The target was an acylphosphatase from Acidobacteriota, an enzyme of a family that hydrolyzes acyl phosphates. Its site comprised two exposed strand edges, with neighboring loops and part of a helix.

Target sequence: MGRRNCPPGFHGRTRHLRRKKGDASATIFGLVSETRLAKRYFVSGTVQGVGYRFFTQRAAEKLGIGGFVRNLWDGRVEVLAIGTPEQHKELRRLLERGPIGSDVTVVLEEPAAVEAQYEGGFVIHPSA

Starting minibinder: PSAEEIRKALEEIIYRMWEEYGVEYALSASLDDDGDIYLYLNDDYPEFSEEQAEAILDATQEAVEEALEELAQ

Structure prediction before any mutation:
Amino acid sequence: MGRRNCPPGFHGRTRHLRRKKGDASATIFGLVSETRLAKRYFVSGTVQGVGYRFFTQRAAEKLGIGGFVRNLWDGRVEVLAIGTPEQHKELRRLLERGPIGSDVTVVLEEPAAVEAQYEGGFVIHPSA
Amino acid sequence: PSAEEIRKALEEIIYRMWEEYGVEYALSASLDDDGDIYLYLNDDYPEFSEEQAEAILDATQEAVEEALEELAQ
């Protein structure tokens, strides 16, 4: 019997605790942002030595996200991701779950600058 | 409060919930760059009933809201 590690169709529940009231999405008109933006993710928990970087690379490739993933010497995993807001939403969900064998506590998201060298693919970088 | 203060509080809450409910593979949190918090409960393990899942999320949300109020003081 195979273990469940299927990115599409997450089996789980998300509860959104909005800190800002009235921040409504602009998608009401059927408009979806195609603007690509860069975000940096820091993943905490038992996330090194469990296949997290390969999991992340595969997820990014399927989504069409550019960037990199690497281990940090403090035990976290860092992800630089370049994609649309919808691509980032999907990536965040995958990072929150992680691969079988990982235990994610917190995913921290920060804004980042777009770097052209990463728009064309997603790579695993050396540890930092 | 800073993002790092919130991240630290979230991580402490998540570890506590793991211990109380035995949900190490199932419960995580995220903090996005708009300051929004998401609580994620994976229901593959160990096939939580709907009532159990809601109770775990309710308890976690209450702990997060309490921590945020404390940090804002």
């Amino acid at each position: 019997m195979g273990r469940r590690n299927c990115p599409p169709g997450f089996h789980g529940r998300t509860r959104h605790l909005r800190r800002k009231k009235g921040d409504a999405s602009a998608t009401i008109f059927g408009l979806v942002s195609e603007t690509r933006l860069a975000k940096r993710y820091f993943v905490s928990g038992t996330v090194q030595g469990v296949g997290y970087r390969f999991f992340t690379q595969r997820a990014a490739e399927k989504l069409g996200i550019g960037g990199f993933v690497r281990n940090l010497w403090d035990g976290r995993v860092e992800v630089l991701a370049i994609g649309t807001p919808e691509q980032h939403k999907e990536l965040r969900r995958l990072l929150e779950r992680g691969p079988i064998g990982s235990d994610v506590t917190v995913v921290l998201e920060e804004p980042a600058a777009v770097e052209a060298q990463y728009e064309g693919g997603f790579v695993i970088h050396p540890s930092a | 409060p800073s993002a790092e203060e919130i991240r630290k509080a979230l991580e402490e809450i998540i570890y506590r919930m793991w211990e109380e409910y035995g949900v190490e593979y199932a419960l995580s949190a995220s903090l996005d760059d708009d300051g929004d918090i998401y609580l994620y409960l994976n229901d593959d393990y160990p096939e939580f009933s709907e009532e159990q899942a809601e109770a775990i999320l309710d308890a976690t949300q209450e702990a997060v809201e309490e921590a945020l109020e404390e940090l804002a003081q």

All structures and binding effects here were predicted by computation, and none was measured.

The binder's first strand paired with the target's Thr105 to Glu109, and its second with Arg13 to Leu17. Its first helix lay over target Asp103 to Leu108, while its second faced Arg13, Arg15 and Leu17. Each variant was compared with the parent, meaning the best design up to that point.

With Y40E present, the binder's predicted hold on the target loosened. Binder Tyr40, on the second strand, had rested against target Gly12, Glu96 and Arg97. The variant could not be placed reliably, but a carboxylate near Glu96 may have been repelled. Tyrosine stayed.

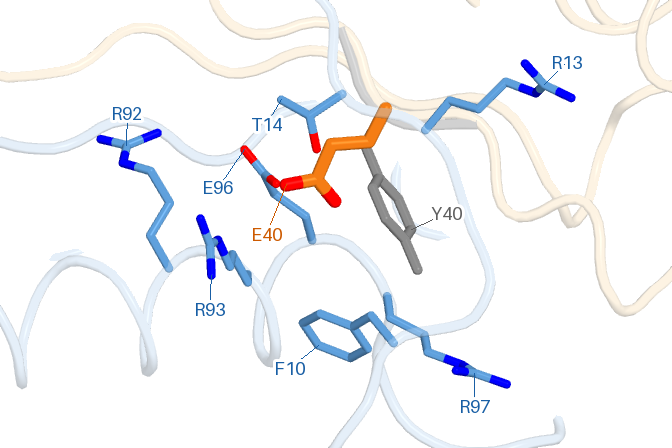
Y40E overlaid on the parent's pose near target Glu96 and Arg97, with the old side chain gray, the new one orange and target residues blue. Here and below, any dashes link polar atoms that lie close in one sampled model; only those that persist from model to model count as bonds in the text.

Under W18F, computed affinity moved downward. Binder Trp18, in the first helix, had covered target Asp103, Val104 and Thr105, and the variant had no dependable binding geometry. The smaller ring probably covered too little of this patch, so tryptophan was retained.

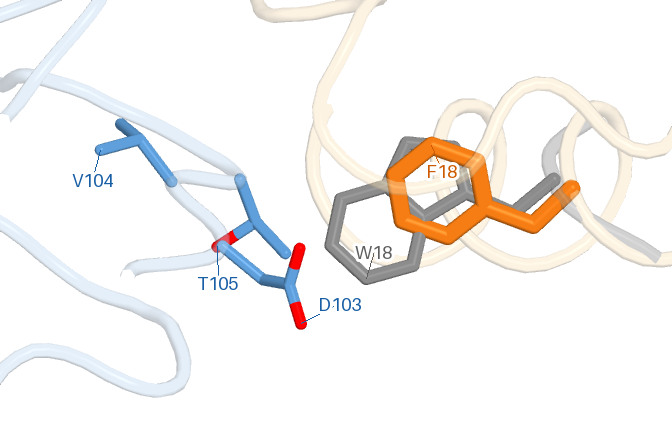
W18F overlaid on the parent's pose beside target Asp103, Val104 and Thr105.

Modeling E50D appeared to enhance binding. Binder Glu50, in the second helix, had only grazed target Arg13, whereas aspartate formed a salt bridge with it. The charge was the same, so the shorter side chain presumably positioned it better. This variant became the parent.

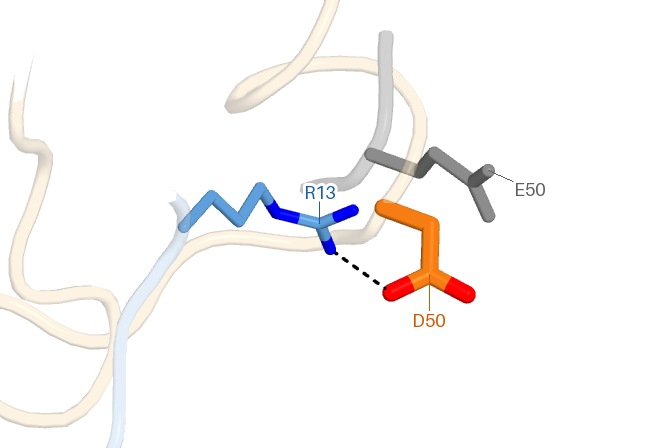
E50D beside target Arg13.

In the Y40R variant, the predicted hold was stronger. The binder's arginine kept tyrosine's contact with target Glu96, gave up Arg97, and hydrogen-bonded to Thr14 and the backbone of Gly9 and His11. Elsewhere, binder Asp33 lost touch with target Pro111. A long, positive hydrogen-bond donor seemed to suit a position where glutamate had fared poorly, and it was carried forward.

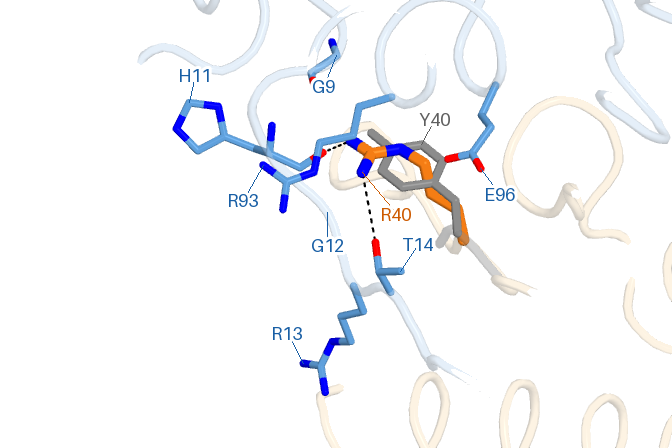
Y40R among target Gly9, His11, Thr14 and Glu96.

Carrying I14S+Y25L, the binder was expected to bind far less readily. Binder Ile14, in the first helix, had leaned on target Thr105, and the loop residue Tyr25 had made a backbone hydrogen bond to Asp103. No trustworthy complex emerged. Lost nonpolar cover over Thr105 was a plausible cause, but the mutations were not tested separately. Both were dropped.

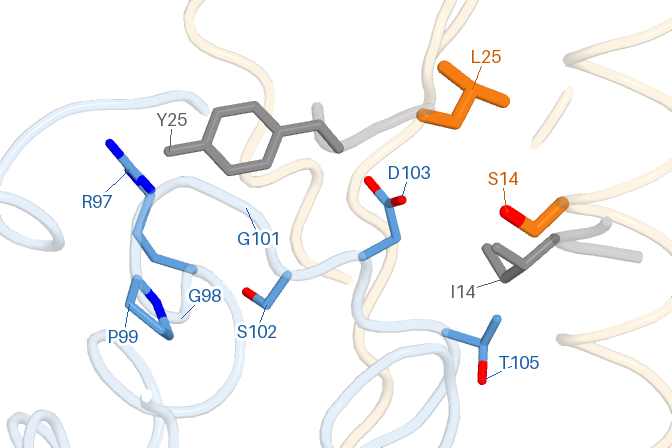
I14S+Y25L overlaid on the parent's pose near target Asp103 and Thr105.

Once S28M was present, the modeled hold tightened greatly. Binder Ser28, on the first strand, had touched target Val104 and hydrogen-bonded to the backbone of Glu96. Methionine gave up that bond but spread across Glu96 and Val104 to Val107, apparently filling a largely nonpolar space. Some contacts elsewhere lapsed, while binder Glu4 gained a salt bridge to target Arg76 and binder Arg7 a hydrogen bond to Ser44. This became the parent.

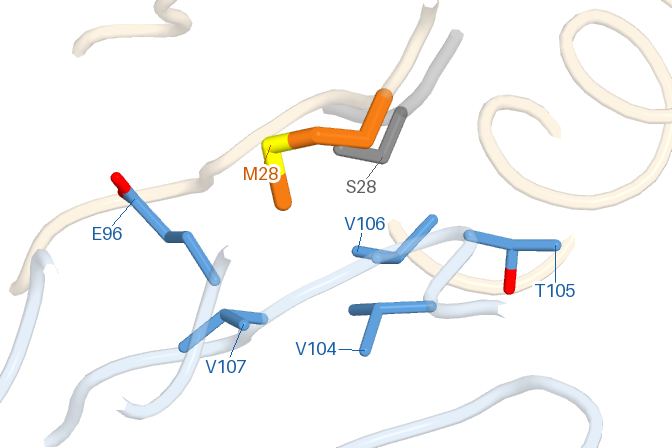
S28M against target Glu96 and Val104 to Val107.

Under L41K, predicted affinity fell steeply. Binder Leu41, on the second strand, had paired backbone to backbone with target Arg13, and the variant's placement was uncertain. Lysine could in principle make the same bond, so its charge may have repelled Arg13 or disturbed the binder's own packing. Leucine stayed.

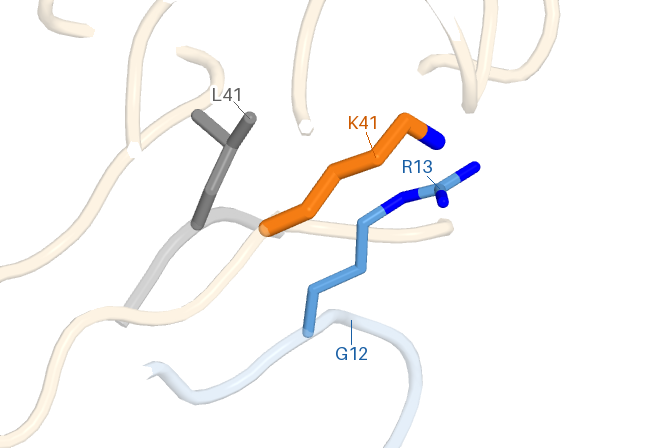
L41K overlaid on the parent's pose beside target Gly12 and Arg13.

When M28F was modeled, it appeared to impair binding severely. Phenylalanine still met target Glu96 and Thr105 but lost methionine's contacts with Val104, Val106 and Val107. Binder Asp33 also lost its backbone bond to target Glu109. A rigid ring apparently could not follow the surface as a flexible chain did, and methionine was kept.

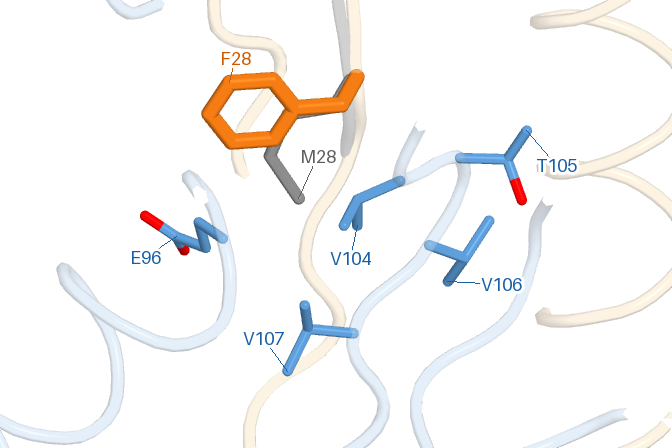
M28F beside target Glu96 and Val104 to Val107.

In the A29E variant, the computed hold was much weaker. Binder Ala29 had joined the first strand to target Thr105 and Val107 through backbone hydrogen bonds. The variant found no convincing fit, perhaps because this close pairing left little room for a larger, charged side chain. It was discarded.

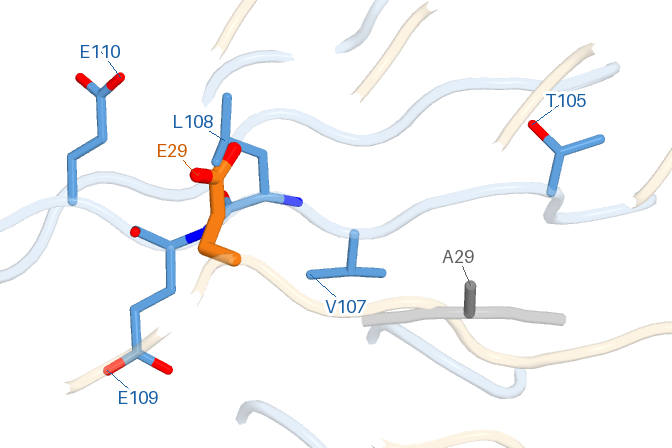
A29E overlaid on the parent's pose near target Thr105 and Val107.

With Y25G+D33E, the binder was predicted to bind more readily. Binder Tyr25 had lain against target Asp103 and hydrogen-bonded to it, whereas glycine scarcely reached it. In another loop, binder Glu33 kept aspartate's backbone bond to target Glu109 and its contact with Glu110, but lost the salt bridge to Lys39. These losses did not explain the gain, and neither mutation could be credited alone. Both entered the parent.

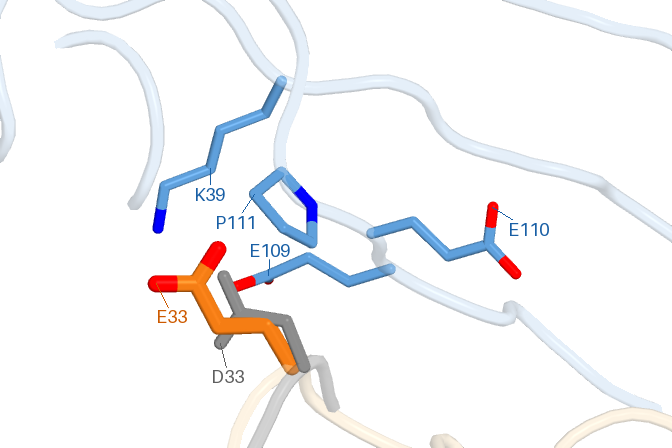
D33E near target Lys39, Glu109, Glu110 and Pro111.

With N42Q in place, the expected hold stayed about the same. Binder Asn42, on the second strand, had touched target Phe10, and glutamine touched Arg97 instead. One contact seemingly substituted for the other, and the parent kept asparagine.

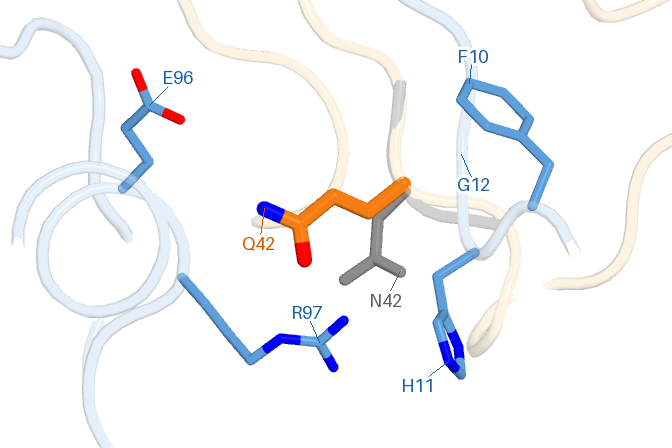
N42Q between target Phe10 and Arg97.

Under E11R+G35S, modeled affinity dropped sharply. Binder Glu11, in the first helix, had rested on target Thr105 and hydrogen-bonded to it, while Gly35, on the second strand, had only brushed Arg19. The resulting complex was too uncertain to interpret. Losing the Thr105 bond may have mattered, though serine could also have strained a backbone suited to glycine. Neither was kept.

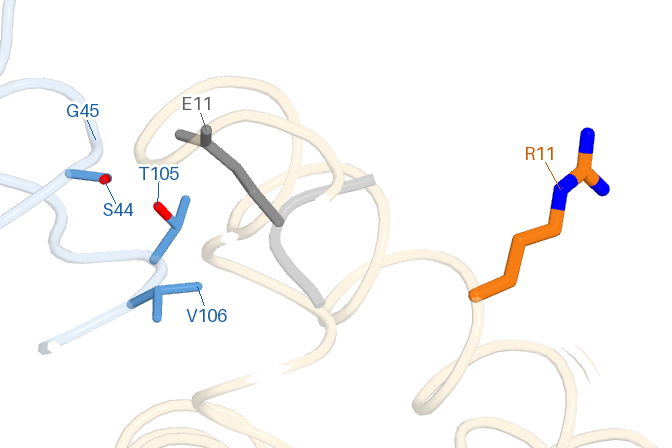
E11R overlaid on the parent's pose near target Ser44, Thr105 and Val106.

Modeling E24A+L41D appeared to weaken binding greatly. Binder Glu24, in a loop, had sat near the like charge of target Asp103, and Leu41 had paired with Arg13. No reliable arrangement was found. Together with L41K, this suggested that position 41 disfavored charge of either sign, although E24A was never tested alone. The parent was unchanged.

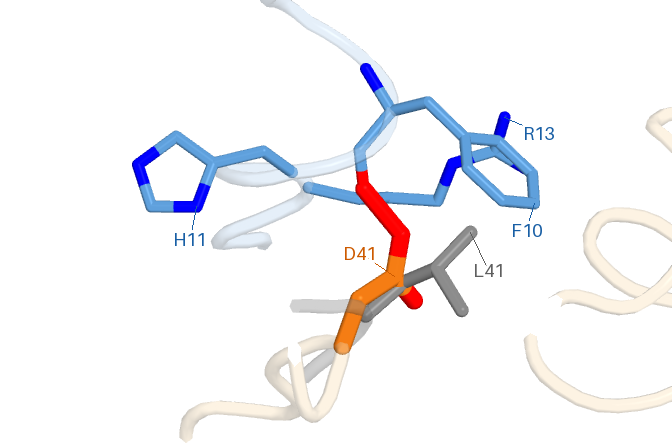
L41D near target Phe10, His11 and Arg13.

In the L10F+M28H variant, the predicted hold was far weaker. Binder Leu10, in the first helix, had pressed against target Val106, which phenylalanine hardly reached. His28 hydrogen-bonded to the backbone of target Glu96 and Val104 but lost methionine's packing against Phe10 and Val104 to Val107. The links to target Arg76 and Ser44 also disappeared. Reduced nonpolar contact at either position could have been responsible, and both mutations were dropped.

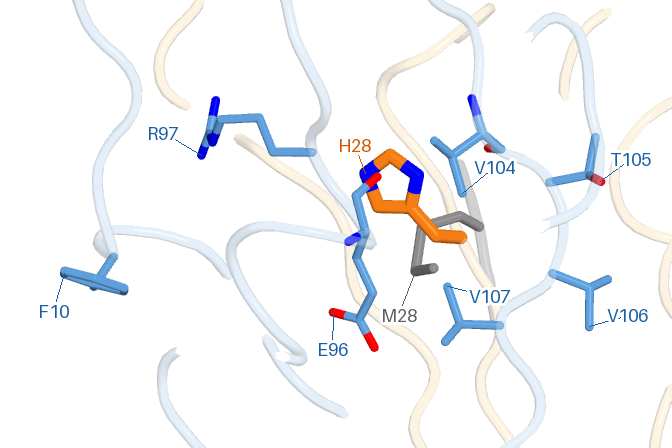
M28H among target Phe10, Glu96 and Val104 to Val107.

Bearing D43H, the binder was expected to bind about as before. Binder Asp43, in a loop, had touched target His11 and formed a backbone bond with it, while histidine lay against Gly12 and Arg13 instead. This position seemed tolerant, and aspartate stayed.

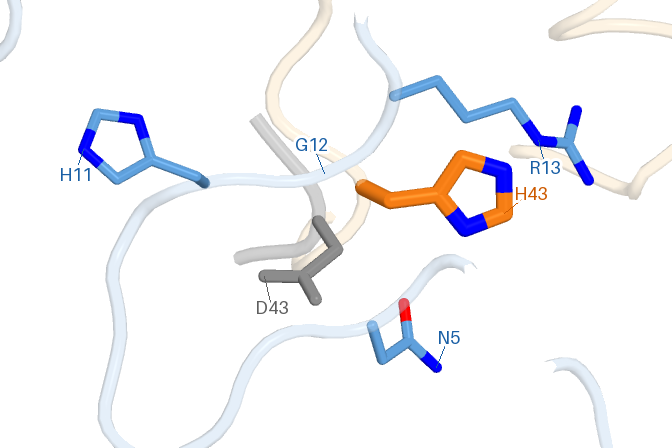
D43H near target His11, Gly12 and Arg13.

With the reversion R40Y, the computed hold loosened. In this parent, binder Arg40 formed a salt bridge with target Glu96 and a hydrogen bond to Thr14, despite the nearby positive charges of Arg92 and Arg93. Tyrosine preserved the packing against Phe10, Thr14 and Glu96 but made neither polar link. Those links therefore probably accounted for arginine's advantage, and it was retained.

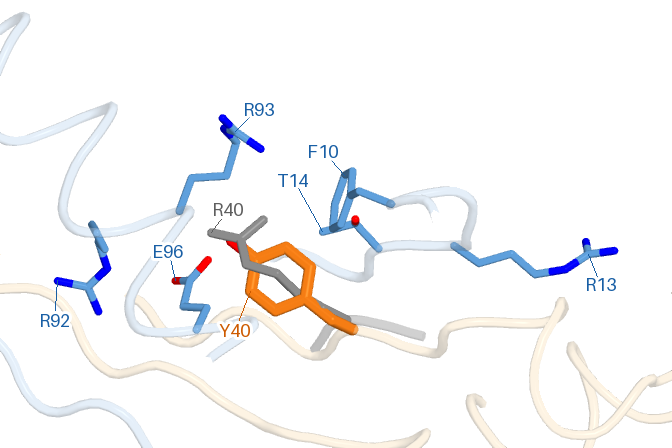
R40Y beside target Phe10, Thr14 and Glu96.

The best design overall carried Y25G+S28M+D33E+Y40R+E50D. It was predicted to bind far better than the starting binder, with a confidently modeled interface.

Final sequence: PSAEEIRKALEEIIYRMWEEYGVEGALMASLDEDGDIYLRLNDDYPEFSDEQAEAILDATQEAVEEALEELAQ

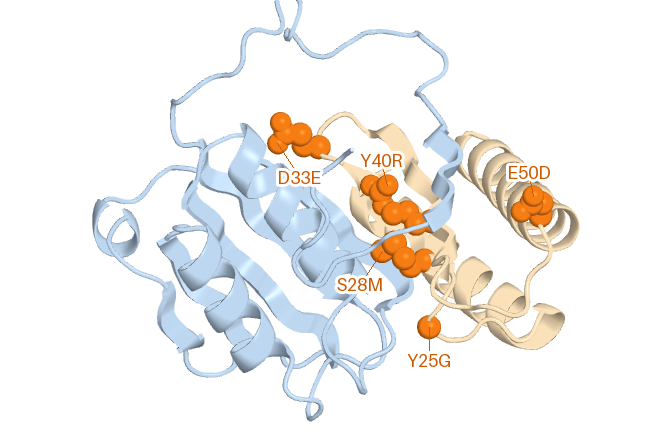
The final complex, with the target pale blue, the binder pale orange and the side chains that differ from the start as orange spheres.

For this target, the predictions favored a binder that paired with both strand edges, with small Ala29 on one side and nonpolar Leu41 on the other. They favored flexible methionine at binder position 28 against target Val104 to Val107, tryptophan at 18 over Asp103 to Thr105, and arginine at 40 to engage Thr14 and Glu96. Aspartate at 50 suited target Arg13, joining binder Glu54 and Asp58 in an acidic face opposite Arg13 and Arg15.

Binder Leu10, Glu11 and Ile14 seemed worth preserving over target Thr105 and Val106, although they were only changed in paired mutations. Gly25 and Glu33 were favored as a pair, and positions 42 and 43 tolerated the substitutions tried. The predictions argued against rings at binder position 28, a smaller ring at 18, glutamate at 29 or 40, and charge at 41.